A nanobody approaching this site on a Staphylococcus tail assembly chaperone faces a mixed chemical problem. Helices and loops set greasy leucine, valine and methionine side chains among lysines and acidic residues, so a binder must cover nonpolar surface without stranding charges away from water.

Target sequence: MEIKFNGKEYELSFGFKFMNDIDKKLGMEMNQLTMGQGISMLVPNLQEANPVAIGHTILAATSHHKKAPKTDEEISEVLDQVAEEQGYESFAEDVLKELGKRSMTQSLVPKEYRQAKKAAEKK

Starting nanobody: QVQLVESGGGLVQVGGSLRLSCVVSGSYLDWLYMGWYRQAPGKRREMVADIFLRSNIRYAGSVKGRFTISRDNAKKTSYLQMNNVKPEDTGVYYCRLVSFTEYWGQGTQVTVSS

All structures and binding effects here come from computation rather than measurement. Residues are numbered sequentially along each chain, not by an antibody scheme. Substitutions are always in the binder, and each variant is built on the running best and compared with it.

What do W31L and L32Y do in the CDR1 loop? Binder Trp31 has no steady contact, while Leu32 rests on target Leu26, Val52 and His56.

Prediction: The pair is expected to enhance affinity and becomes the running best. Leu31 also lacks a steady partner, and Tyr32 keeps only target Val52, so the contacts do not explain the gain.

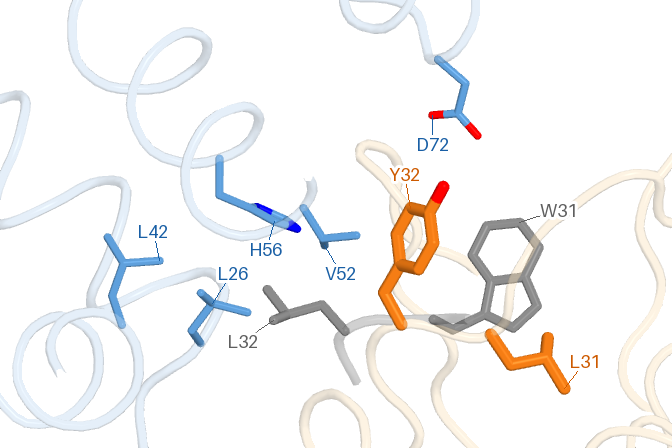
L32Y and W31L near target Leu26, Val52 and His56, with old side chains gray, new ones orange and target residues blue. Only one of the repeated predictions is pictured each time, with dashes for its possible hydrogen bonds; some don't hold up in repeat predictions, and the text doesn't count them.

How do Y33F, L53S and E102D fare together? Binder Tyr33 grazes target Leu26, Leu53 in CDR2 lies against target Asn45 and Val52, and Glu102 in CDR3 has no lasting contact.

Prediction: This variant scores above the running best, and all three substitutions carry forward. The pose shifts. Phe33 settles against target Leu26, Asn45, Val52, Ala53 and His56, Ser53 brushes target Asn45 and Glu48, and Asp102 forms a salt bridge with target Lys25. The backbones of binder Val98 and Ser99 now hydrogen-bond to target His56 and Lys25, respectively. Shedding a hydroxyl plausibly suits ring 33 to this largely nonpolar patch, though the credit cannot be divided.

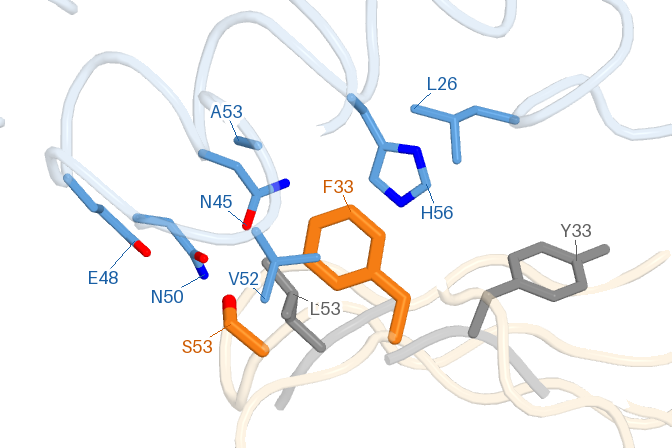
Y33F and L53S with target Leu26, Asn45, Glu48, Val52 and His56.

What happens with F100I? In CDR3, Phe100 nestles among target Val52, Gly55, His56, Asp72, Ile75 and Leu79, and its backbone hydrogen-bonds to target Lys25 and Asp72.

Prediction: It is predicted to diminish binding sharply. Ile100 reaches target Leu59 and Thr71 but loses Val52, Leu79 and the backbone bond to Asp72. A shorter, branched side chain probably cannot fill this pocket as a flat ring does.

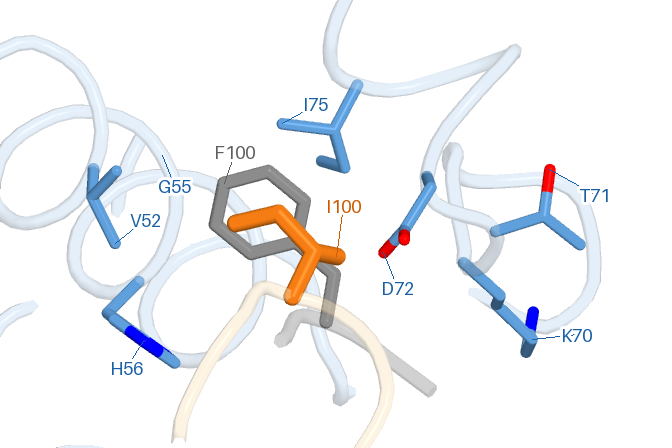
F100I among target Val52, Gly55, His56, Asp72 and Ile75.

What about N56K, F100L and D102N? Binder Asn56 leans on target Pro44, Phe100 fills its pocket, and Asp102 pairs with target Lys25.

Prediction: The variant scores far below the running best and has no reliable bound pose. Losing both the ring and the negative charge may be responsible, but the effects cannot be separated.

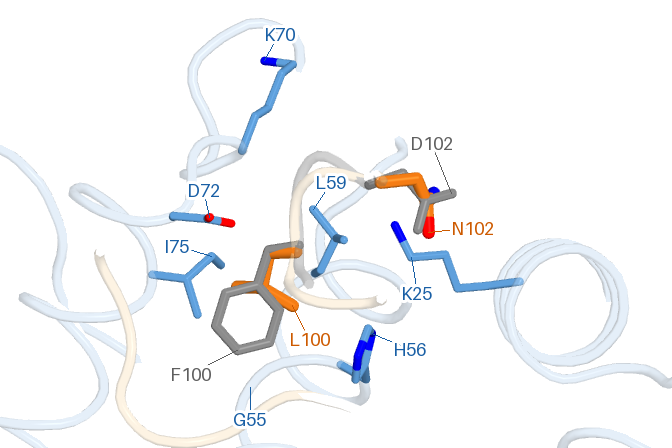
F100L and D102N laid onto the earlier design's pose, near target Lys25, His56 and Asp72.

How does CDR2 respond to S55R and R58I? Binder Ser55 hydrogen-bonds to target Glu48, while Arg58 bonds to the backbone of target Leu26 and lies on Met28 and Met41.

Prediction: A large loss of affinity is expected. Arg55 makes a salt bridge with target Glu48, and Ile58 keeps both methionines but gives up the hydrogen bond. These contacts do not account for so steep a fall, and a new salt bridge evidently guarantees nothing.

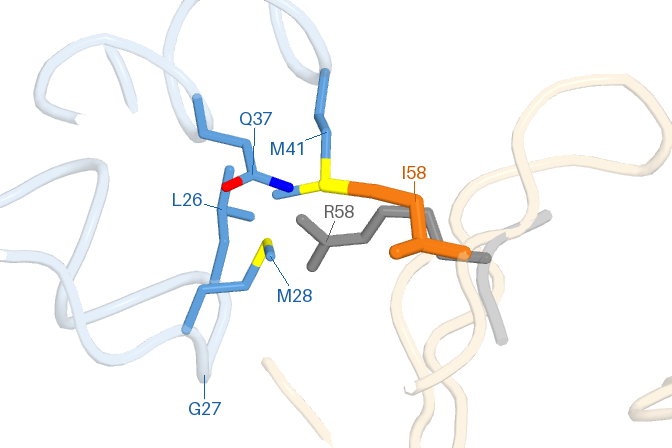
R58I beside target Leu26, Met28 and Met41.

What follows from S53F? Binder Ser53 only skims target Asn45 and Glu48.

Prediction: This substitution is expected to reduce affinity greatly. Phe53 presses on target Asn45 and Ala53, while binder Phe33 loses Asn45 and Val98 loses its bond to target His56. Bulk at this polar edge probably disturbs the neighboring fit.

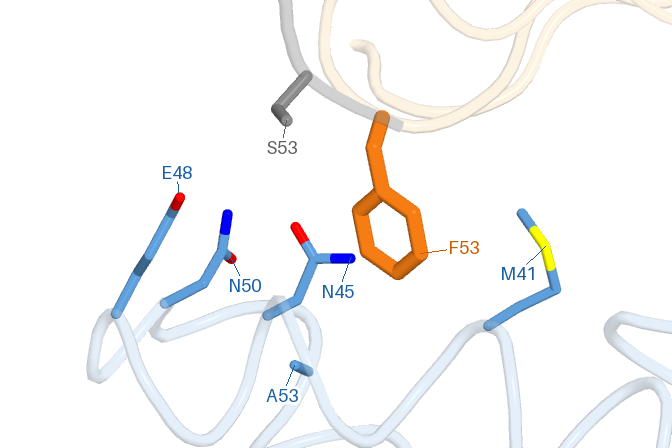
S53F near target Asn45, Glu48 and Ala53.

What is the effect of T101Y? Binder Thr101 hydrogen-bonds to target Asp72 through both backbone and side chain.

Prediction: Tyrosine scores far below threonine. Only the backbone bond survives, and binder Tyr103 and Val98 lose their bonds to target Asp72 and His56. Threonine likely holds its hydroxyl at the right distance for the carboxylate, whereas tyrosine overshoots.

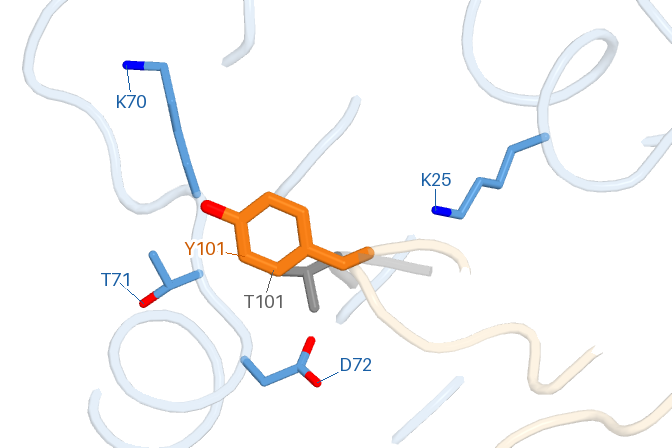
T101Y beside target Thr71 and Asp72.

And D102E? Binder Asp102 rests against target Lys25 in a salt bridge.

Prediction: Restoring glutamate is predicted to diminish binding severely. Glu102 finds no steady contact, and the backbone bonds from binder Ser99 to target Lys25 and from Val98 to target His56 disappear. The charge is unchanged, so side-chain length seems to matter, which suggests that aspartate contributes to the earlier three-way gain.

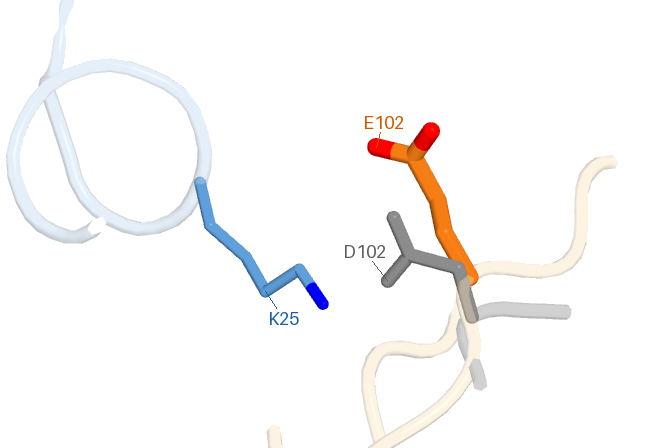
D102E beside target Lys25.

Where do F33E and V98P lead? Binder Phe33 covers the patch around target Leu26 and Val52, while Val98 touches target Lys25 and bonds to His56 through its backbone.

Prediction: They are expected to reduce affinity. Glu33 hydrogen-bonds to target His56 and keeps Val52 but leaves Leu26, Asn45 and Ala53. Pro98 makes only glancing contact, and the Asp102 salt bridge is lost. A charge on a greasy patch and proline's missing backbone NH are both plausible costs.

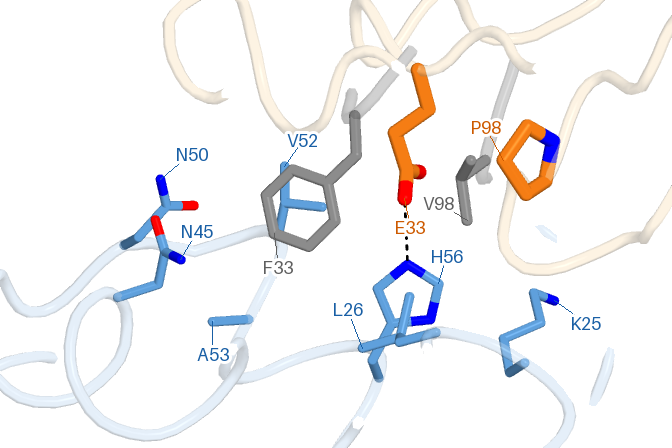
F33E and V98P with target Lys25, Leu26, Val52 and His56.

What comes of Y32M and V98T? Binder Tyr32 sits on target Val52, and Val98 contacts target Lys25 and His56.

Prediction: The pair scores far below the running best. Met32 has no stable partner, and Thr98 stays on target Lys25 without the bond to His56. Threonine resembles valine in shape, so its polarity may matter, but so may the lost ring at 32.

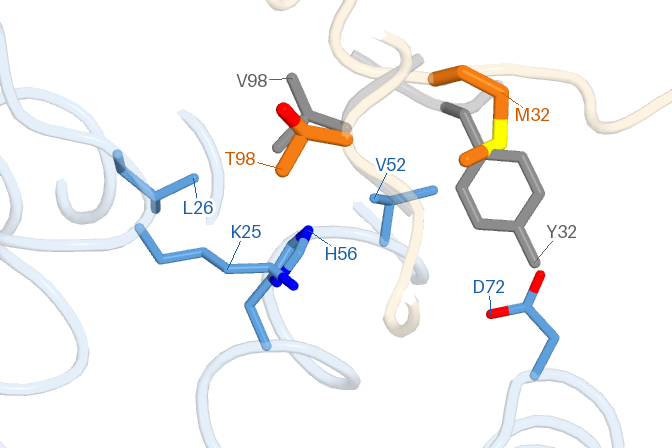
V98T and Y32M near target Lys25, Val52 and His56.

What does F100G do? Binder Phe100 occupies the pocket lined by target Gly55, His56 and Ile75.

Prediction: Glycine is predicted to diminish binding drastically, and no convincing pose emerges. Removing the side chain presumably empties the pocket and loosens the loop.

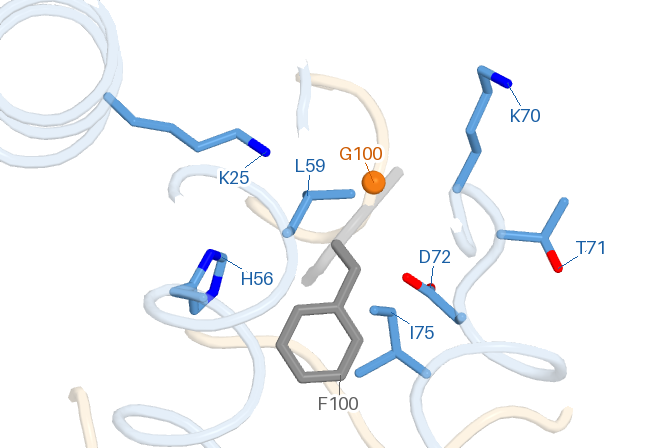
F100G with target His56, Leu59, Asp72 and Ile75.

How about V98D, S99D and F100H? Binder Val98 contacts target Lys25 and His56, Ser99 hydrogen-bonds to target Lys25 and Asp72, and Phe100 sits in the pocket.

Prediction: Affinity is expected to fall steeply, with the binder's placement left uncertain. Aspartate at 99 could repel target Asp72, and histidine is smaller and more polar than phenylalanine, but no single cause is isolated.

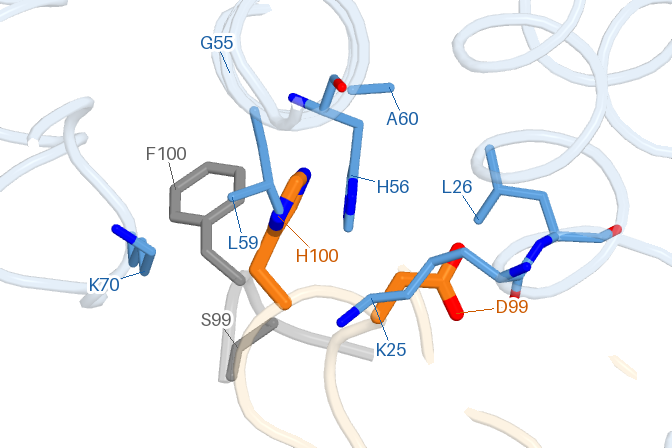
F100H and S99D laid onto the earlier design's pose, near target Lys25, Gly55 and His56.

How does CDR1 take L29Q, Y32Q and F33Y? Binder Leu29 grazes target Ser76, Tyr32 touches target Val52, and Phe33 spans the Leu26 to His56 patch on the target.

Prediction: The trio scores below the running best. Gln29 and Gln32 hydrogen-bond to target Ser76 and Asn50, but Tyr33 keeps only Leu26 of its former partners and adds Met41. The new polar bonds may not repay the lost packing.

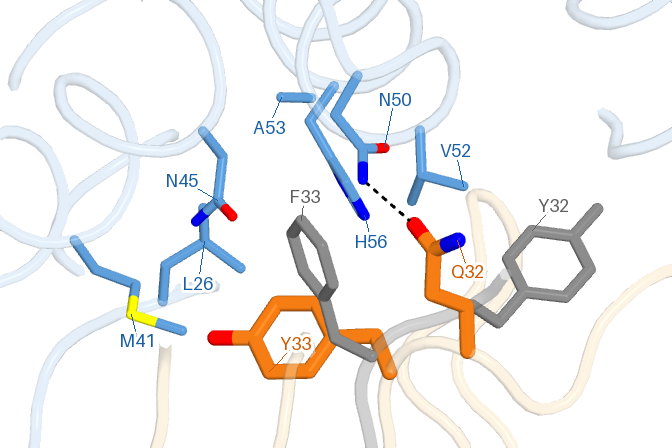
F33Y and Y32Q with target Leu26, Met41, Asn50 and Val52.

What results from F52I, Y59H and F100Y? Binder Phe52 lies on target Met41, Tyr59 brushes target Met28, and Phe100 holds the pocket.

Prediction: The combination is predicted to diminish binding. Ile52 leaves target Met41, His59 still brushes Met28, and binder Phe33 slips off target Val52 and His56. Tyr100 retains both backbone bonds and adds one to the backbone of target Val52. The loss is milder than with isoleucine or glycine at 100, consistent with the pocket preferring a six-membered ring.

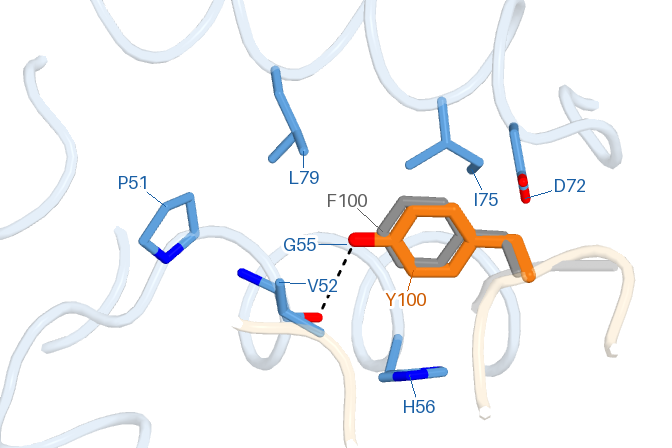
F100Y among target Val52, Gly55, His56, Asp72 and Ile75.

What do F100R and Y103F bring? Binder Phe100 is in the pocket, and Tyr103 hydrogen-bonds to target Asp72.

Prediction: They are expected to reduce affinity heavily, and the model settles on no trustworthy pose. A charged side chain is probably ill suited to the pocket despite the nearby acid, though the missing hydroxyl at 103 could contribute.

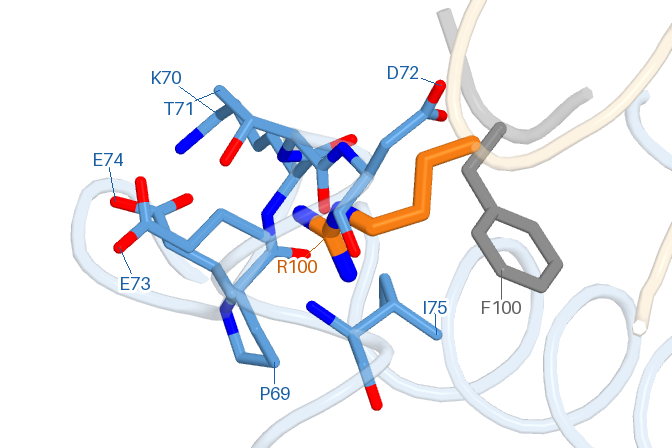
F100R laid onto the earlier design's pose, near target Thr71, Asp72 and Ile75.

How do F33N, R58Y and Y59M compare? Binder Phe33 covers its nonpolar patch, Arg58 engages target Leu26, Met28 and Met41, and Tyr59 skims target Met28.

Prediction: This variant scores below the running best. Asn33 merely grazes target Leu26, Tyr58 keeps only Met41, and Met59 has no steady partner. The uncovered patch at binder position 33 is a likely cost.

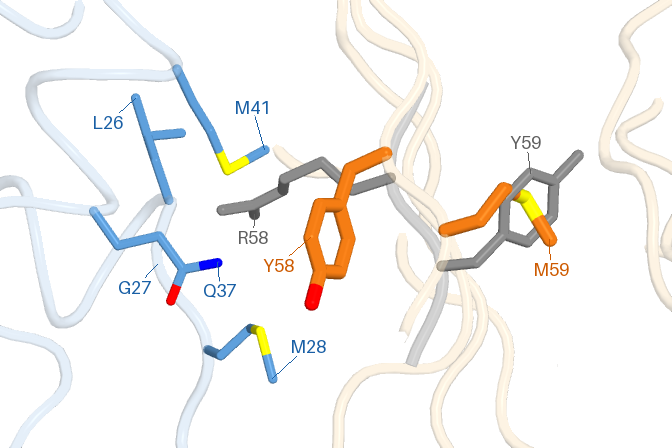
R58Y and Y59M near target Leu26, Met28 and Met41.

What about L29S? Binder Leu29 makes only slight contact with target Ser76.

Prediction: Serine is predicted to boost binding and joins the running best. Its own contact stays slight, but binder Tyr28 gains target Asp72 and Glu73, and Leu31 gains target Val52. Binder Phe33 and Tyr103 give up target Asn45 and Asp72, respectively. The smaller residue may let CDR1 settle closer.

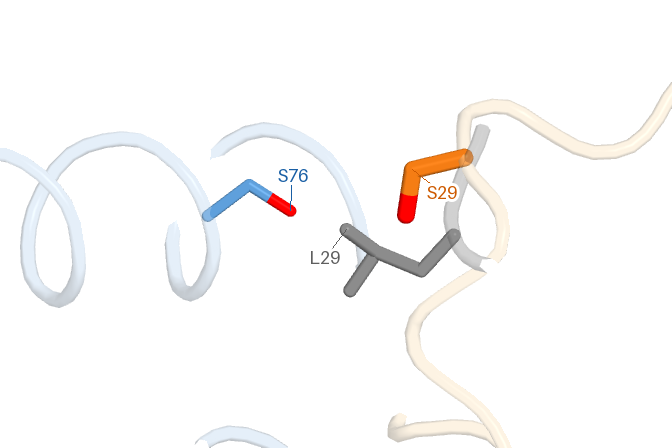
L29S beside target Ser76.

What does R58Y do alone? Binder Arg58 now bonds to the backbones of target Leu26 and Gly27 and rests on Met28 and Met41.

Prediction: Affinity is expected to stay about the same, so arginine remains. Tyr58 contacts only target Met41, suggesting that the hydrogen bonds add little or that the ring compensates.

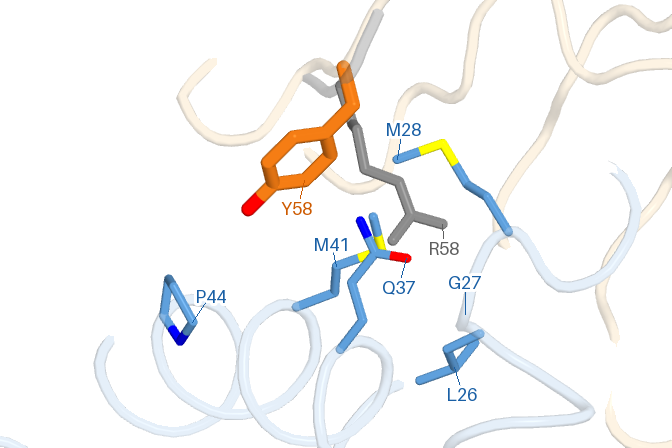
R58Y with target Leu26, Gly27, Met28 and Met41.

And R54S together with R58Y? Binder Arg54 has no steady contact, while Arg58 engages target Leu26, Gly27, Met28 and Met41.

Prediction: The variant scores roughly level with the running best and is not kept. Ser54 has no steady partner either, and Tyr58 again lies on target Met41. Position 54 appears to matter little.

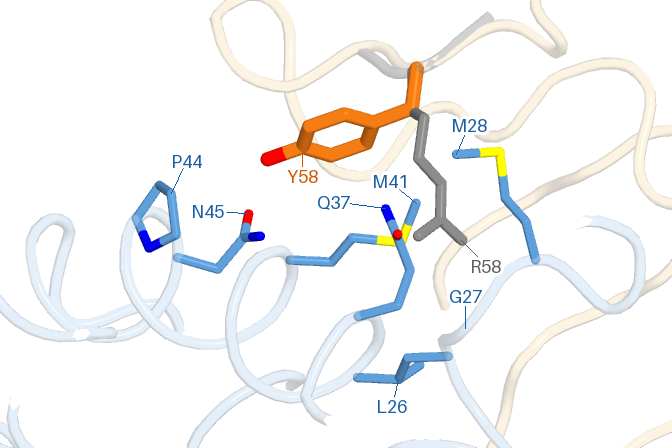
R58Y near target Leu26, Met28, Met41 and Pro44.

The best design overall carries L29S, W31L, L32Y, Y33F, L53S and E102D. It scores far above the starting nanobody, and its interface is modelled with confidence.

Final sequence: QVQLVESGGGLVQVGGSLRLSCVVSGSYSDLYFMGWYRQAPGKRREMVADIFSRSNIRYAGSVKGRFTISRDNAKKTSYLQMNNVKPEDTGVYYCRLVSFTDYWGQGTQVTVSS

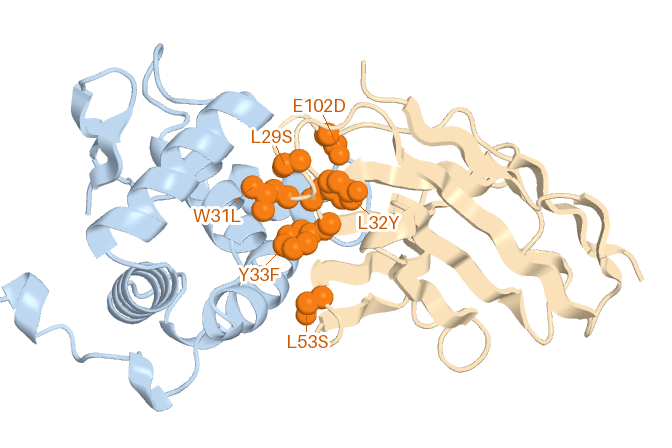
The whole final complex, with the target pale blue, the binder pale orange and side chains that differ from the start as orange spheres.

The predictions favor two phenylalanines at the heart of the interface: binder Phe100 in the pocket around target Gly55, His56 and Ile75, and Phe33 across target Leu26, Val52, Ala53 and His56. Around the first, they favor retaining Val98 and Ser99, whose backbones bond to target His56 and Lys25, with a compact threonine at 101 by target Asp72 and a short aspartate at 102 by target Lys25. Serine suits binder positions 29 and 53, while Phe52 and either arginine or tyrosine at 58 cover target Met41.

The predictions argue against replacing either central ring with something small or charged, adding bulk at 53 or 101, lengthening the acid at 102, and trading nonpolar packing for extra polar bonds.